Substitutions in an antibody Fv against a HicB family antitoxin

The target is a bacterial HicB family antitoxin of a type II toxin-antitoxin system.

Target sequence: MKPDPRDYEIRIWHSAEKGDECFVAQAVEWPGIMAHGETREEAARQIQLALEGALQVAAEQGIKPPAPVLAHTSYTLQRRNCSTKPLRGAR

Starting Fv, with VH and VL each numbered sequentially: VH: QVQLVQSGAEVKKPGASVKVSCKASGYTFTDYDMHWVRQAPGQGLEWMGYIMLDEGISKYNEKFKGKATMTSDTSASTAYMELSSLRSDDTAVYYCARFDIESLKFDYWGQGTTVTVSS VL: DIVMTQSPSTLSASVGDRVTITCKASQSILKNLAWYQQKPGKAPKLLISDASTLQSGVPSRFSGSGSGTEFTLTISSLQPDDFATYFCQQLLELPFTFGQGTKLEIK

All structures and binding effects described here are computed predictions, not measurements.

The first mutant, VL S28Y with VL L92Y, is predicted to be a tighter binder than the starting Fv. In CDR-L3, VL Leu92 rests against target Trp30, whereas the tyrosine lies against target Pro66 and hydrogen-bonds to the backbone of target Lys64, a bond no leucine side chain can make. VL residue 28, in CDR-L1, contacts target Ile63 before and after. The new bond is a plausible source of the gain, although this pair alone cannot assign credit. Both substitutions enter the parent sequence, the best design so far.

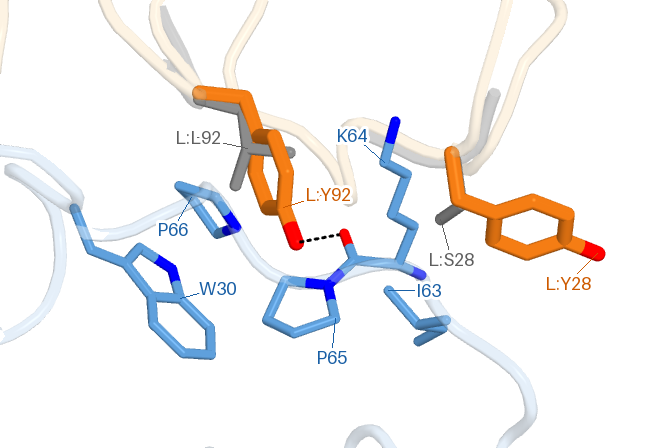
VL L92Y and S28Y near target Trp30, Ile63, Lys64 and Pro66, with old side chains gray, new ones orange and target residues blue. These views use one predicted model apiece and draw its polar contacts as dashes; the description keeps to bonds found in a majority of the models.

VH D31Y with VH M52F is expected to be neutral for binding relative to the parent sequence. In CDR-H1, VH Asp31 has no steady partner, while the tyrosine reaches target Glu17. In CDR-H2, VH Met52 lies against target Arg11 and Val28; phenylalanine keeps the arginine but trades the valine for target Trp13. Gains and losses may cancel, and neither substitution is kept.

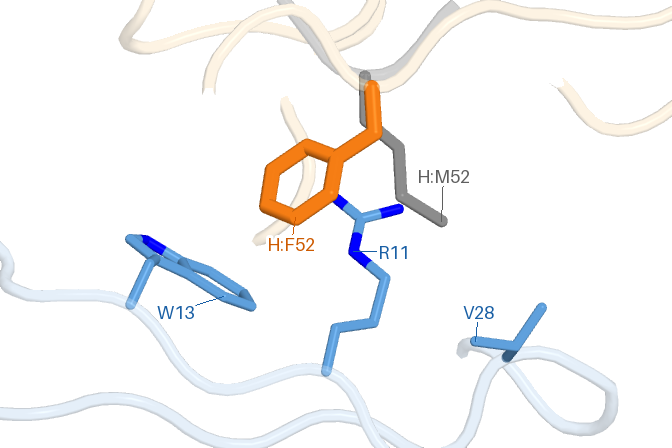
VH M52F with target Arg11, Trp13 and Val28.

With VH L104V, the Fv is predicted to bind far less avidly. This CDR-H3 leucine packs against target Pro31, and the mutant cannot be placed reliably on the target. Valine is also hydrophobic but is shorter and branches nearer the backbone, which suggests that shape matters here. Leucine stays.

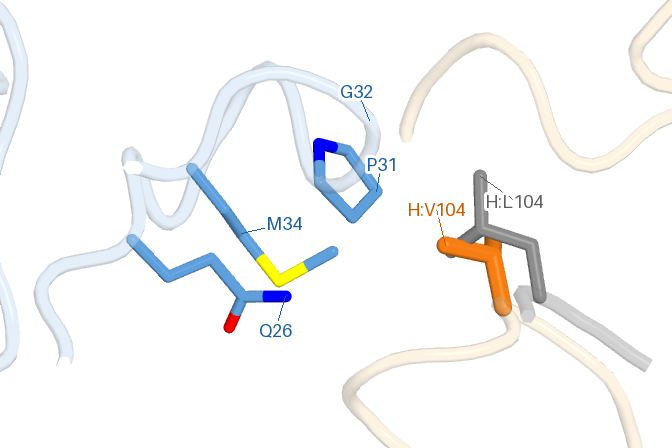
VH L104V with target Gln26, Pro31, Gly32 and Met34.

Once VL L30K is made, the predicted interaction is severely undermined. VL Leu30, in CDR-L1, only grazes target Ile63, yet the lysine mutant has no dependable binding geometry. A charge beside that nonpolar side chain may be costly, though so light a contact hardly explains the size of the loss. The parent sequence stands.

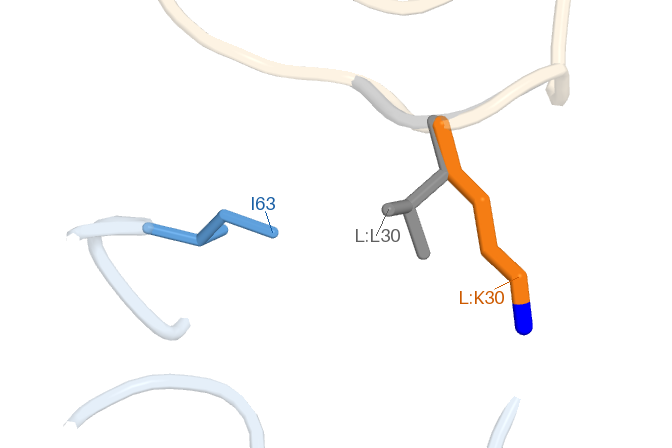
VL L30K, overlaid on the parent complex, beside target Ile63.

The modelled interaction benefits from VL Y28S, which restores the starting serine. Either side chain contacts target Ile63, but with serine present, neighboring VL Gln27 also settles against target Lys64, perhaps because the loop has more room. This mutant becomes the parent sequence. It differs from the start only by VL L92Y, so that substitution accounts for the earlier gain.

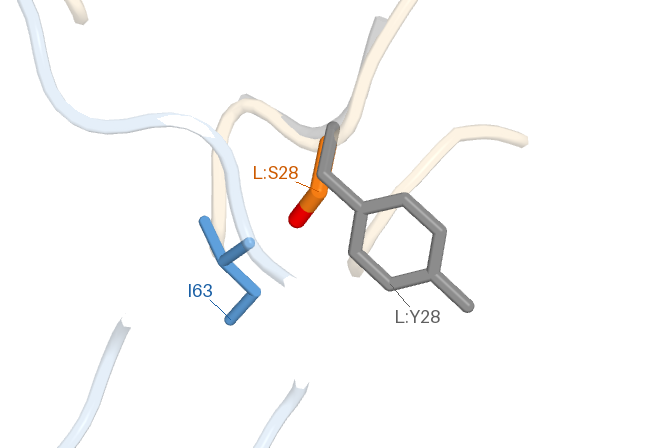
VL Y28S beside target Ile63.

With VH E55W and VH K59E, both in CDR-H2, the Fv is expected to rank far below the parent sequence. VH Glu55 only brushes target Arg11, Ile12, Ala90 and Arg91, while VH Lys59 forms a salt bridge with target Glu9 despite lying near target Arg88. No convincing complex emerges for the mutant, which is set aside. Charge reversal could turn the bridge into a repulsion, but the bulky tryptophan may also contribute.

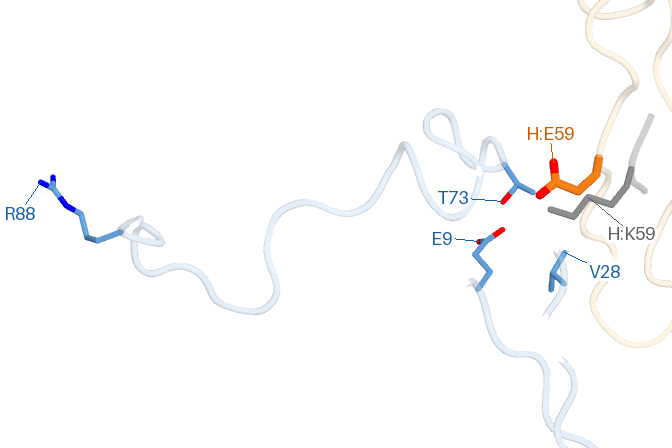
VH K59E with target Glu9, Val28, Thr73 and Arg88.

The mutant carrying VH M52I and VL L30M is computed to be a looser binder and is not kept. Isoleucine retains the methionine's contact with target Arg11 but loses target Val28, while VL residue 30 still only skims target Ile63. Unlike phenylalanine earlier, isoleucine gains no partner in exchange. That may explain the decline, though the two substitutions are not separated.

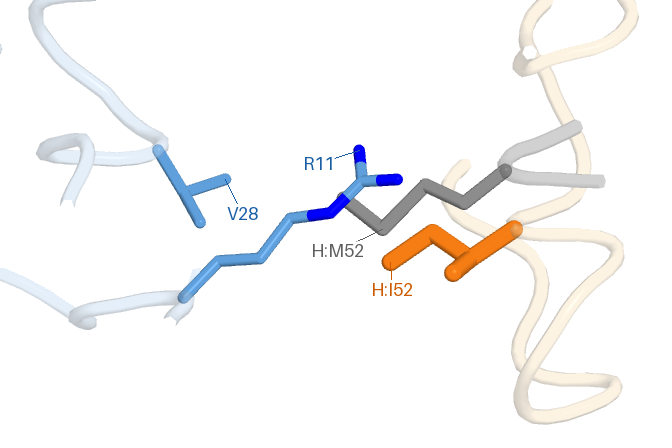
VH M52I with target Arg11 and Val28.

VH M52Q with VL F96V is predicted to be very detrimental to binding. Glutamine likewise holds target Arg11 and gives up target Val28. In CDR-L3, valine loses the contact that VL Phe96 makes with target Pro31, and the Fv shifts on the target. Removing two nonpolar supports at once may be what displaces it. Neither substitution is carried forward.

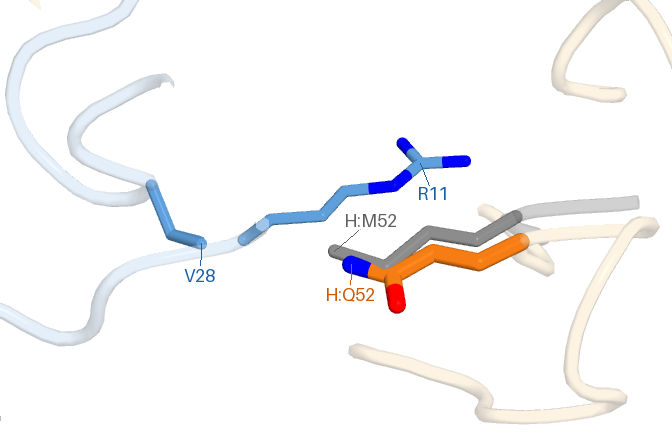
VH M52Q with target Arg11 and Val28.

With VH I57V, the Fv is predicted to bind much as before. This CDR-H2 isoleucine leans on target Arg88, whereas valine, one methyl group smaller, has no lasting contact. The packing appears to be worth little, and the parent sequence is unchanged.

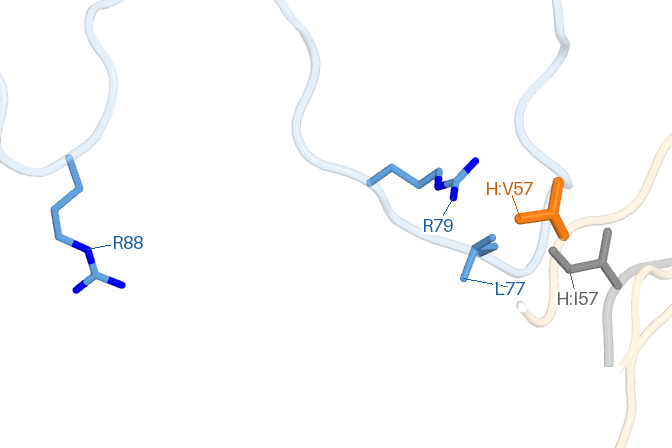
VH I57V with target Leu77, Arg79 and Arg88.

Once VH I57L is made, the interaction is expected to remain about the same. Leucine also gives up target Arg88 and makes only glancing contact with target Glu9. The position again seems tolerant of modest aliphatic changes, and isoleucine is retained.

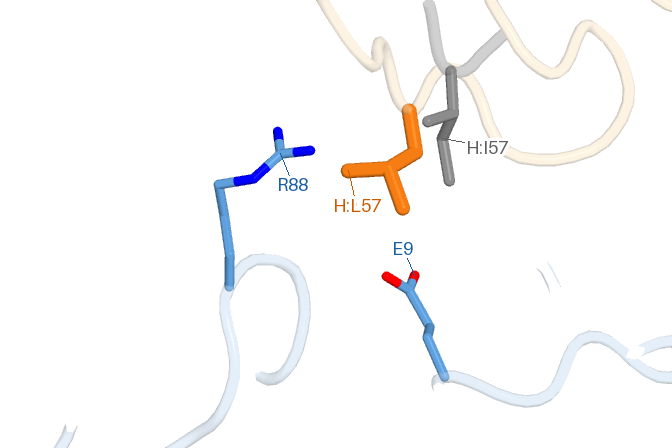
VH I57L with target Glu9 and Arg88.

The predicted interaction suffers greatly with VL E93L and VL F96W. In the parent sequence, VL Glu93 lies against target Pro66 and VL Phe96 against target Pro31; the mutant has no trustworthy placement. Tryptophan may be too large for the site, or leucine may suit its surroundings less well than glutamate. The effects cannot be separated, and both substitutions are dropped.

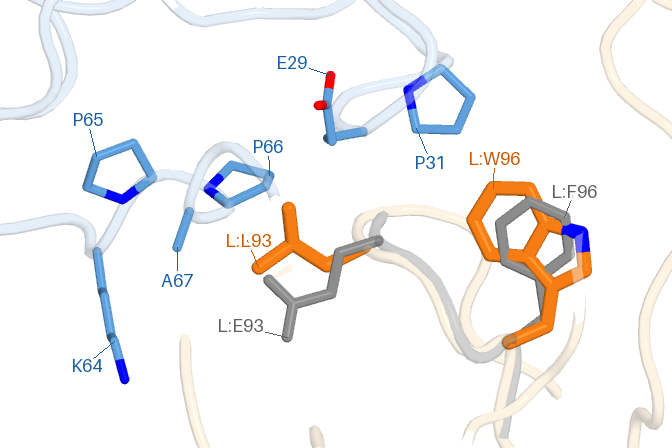
VL E93L and F96W, overlaid on the parent complex, near target Glu29, Pro31, Lys64 and Pro66.

With VH L104V, now in the parent sequence bearing VL Ser28, the Fv is again expected to rank far lower as a binder. This time valine keeps the leucine's contact with target Pro31, and VH Ile101 gains a backbone hydrogen bond to target Gln26. These contacts do not explain the loss, although the shorter side chain may fill the site less completely. Leucine remains.

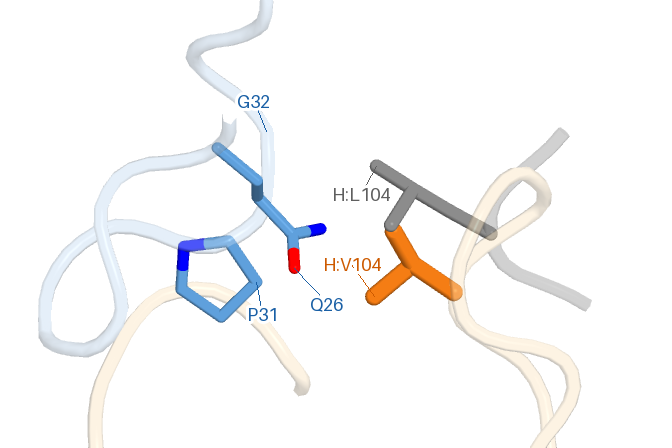
VH L104V with target Gln26, Pro31 and Gly32.

VL F96S is predicted to loosen binding and is not adopted. The small, polar serine loses the phenylalanine's contact with target Pro31, and VH Glu102 comes close to the like charge of target Glu17. Aromatic rings pack well against proline, so the missing ring is a reasonable explanation, possibly compounded by repulsion.

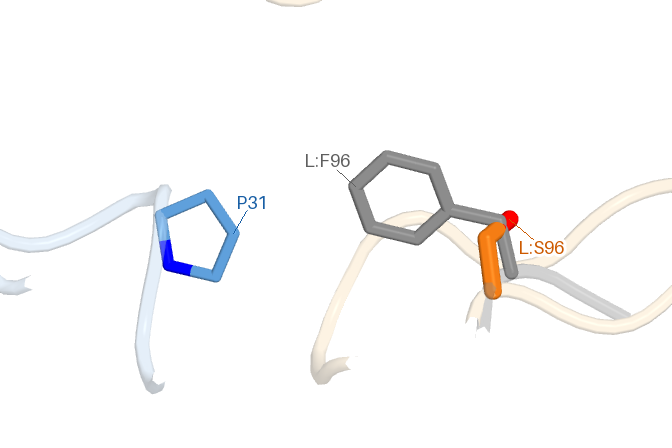
VL F96S beside target Pro31.

VL F96I is expected to be detrimental to binding relative to the parent sequence. Isoleucine is nonpolar, yet it too fails to hold target Pro31. Hydrophobicity alone therefore seems insufficient without the reach and flat face of phenylalanine, which is kept.

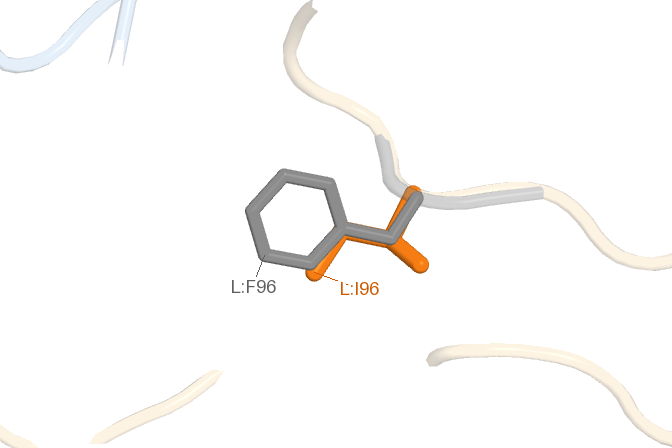
VL F96I, with the parent Fv overlaid on the mutant's pose.

With VH D54A and VH S103K, the Fv is predicted to bind more avidly. In CDR-H2, VH Asp54 forms salt bridges with target Arg11 and Arg91, whereas alanine has no steady partner. VH residue 103, in CDR-H3, has none as either serine or lysine. Elsewhere, VH Glu55 takes up a salt bridge with target Arg11, and VH Ile101 gains a backbone hydrogen bond to target Gln26. Thinning a cluster of acids may let the glutamate pair better, or the more positive net charge may help, so neither substitution can be credited alone. Both join the parent sequence.

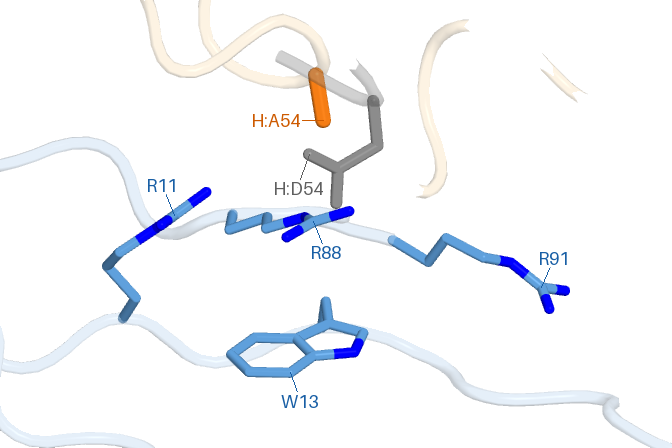
VH D54A with target Arg11, Trp13, Arg88 and Arg91.

Once VH L104Y is made, the computed interaction is greatly weakened. VH Leu104 now sits against both target Pro31 and Met34, while the tyrosine mutant finds no well-defined binding mode and is discarded. With both a smaller and a larger residue faring poorly, this site appears to need a close steric fit.

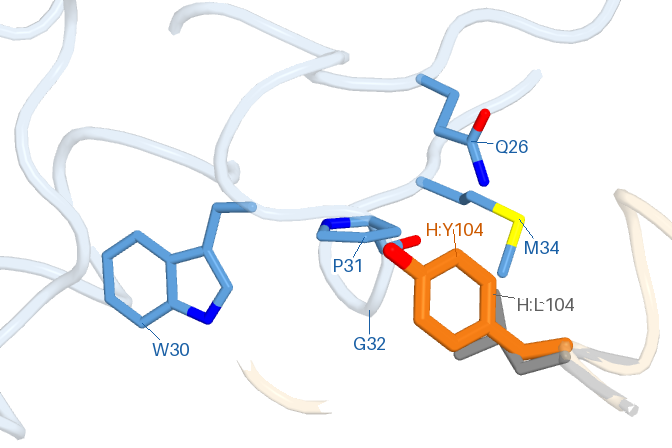
VH L104Y, overlaid on the parent complex, near target Gln26, Trp30, Pro31 and Met34.

The best design overall carries VH D54A, VH S103K and VL L92Y. It is predicted to bind far better than the start, with moderate confidence in the modelled interface.

Final sequence: VH: QVQLVQSGAEVKKPGASVKVSCKASGYTFTDYDMHWVRQAPGQGLEWMGYIMLAEGISKYNEKFKGKATMTSDTSASTAYMELSSLRSDDTAVYYCARFDIEKLKFDYWGQGTTVTVSS VL: DIVMTQSPSTLSASVGDRVTITCKASQSILKNLAWYQQKPGKAPKLLISDASTLQSGVPSRFSGSGSGTEFTLTISSLQPDDFATYFCQQLYELPFTFGQGTKLEIK

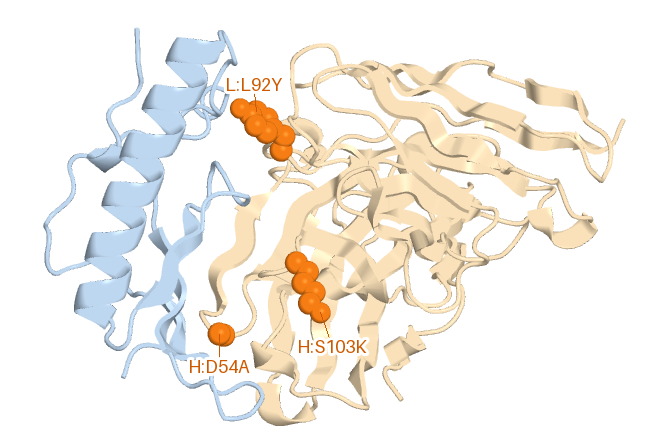
The final complex, with the target pale blue, the Fv pale orange and side chains that differ from the start as orange spheres.

The predictions favor a binder that fits closely around target Pro31, with leucine at VH 104 and phenylalanine at VL 96. Along the target loop from Ile63 to Pro66, they favor tyrosine at VL 92, which offers both a ring for packing and a hydrogen bond to the backbone, together with a small serine at VL 28 and a nonpolar leucine at VL 30. Target Arg11 is met by the acids VH Asp33 and Glu55 and by the flexible VH Met52, which also reaches target Val28. VH Lys59 pairs with target Glu9, and VH Ile101 and Glu102 lie against target Trp13. VH Ala54 and Lys103 are favored as a pair, while VH 57 accepts isoleucine, valine or leucine.

The predictions argue against valine or tyrosine at VH 104, removal of the ring at VL 96, and lysine at VL 30. On the weaker evidence of double mutants, they also disfavor isoleucine or glutamine at VH 52, charge reversal at VH 59 alongside tryptophan at VH 55, and tryptophan at VL 96 alongside leucine at VL 93.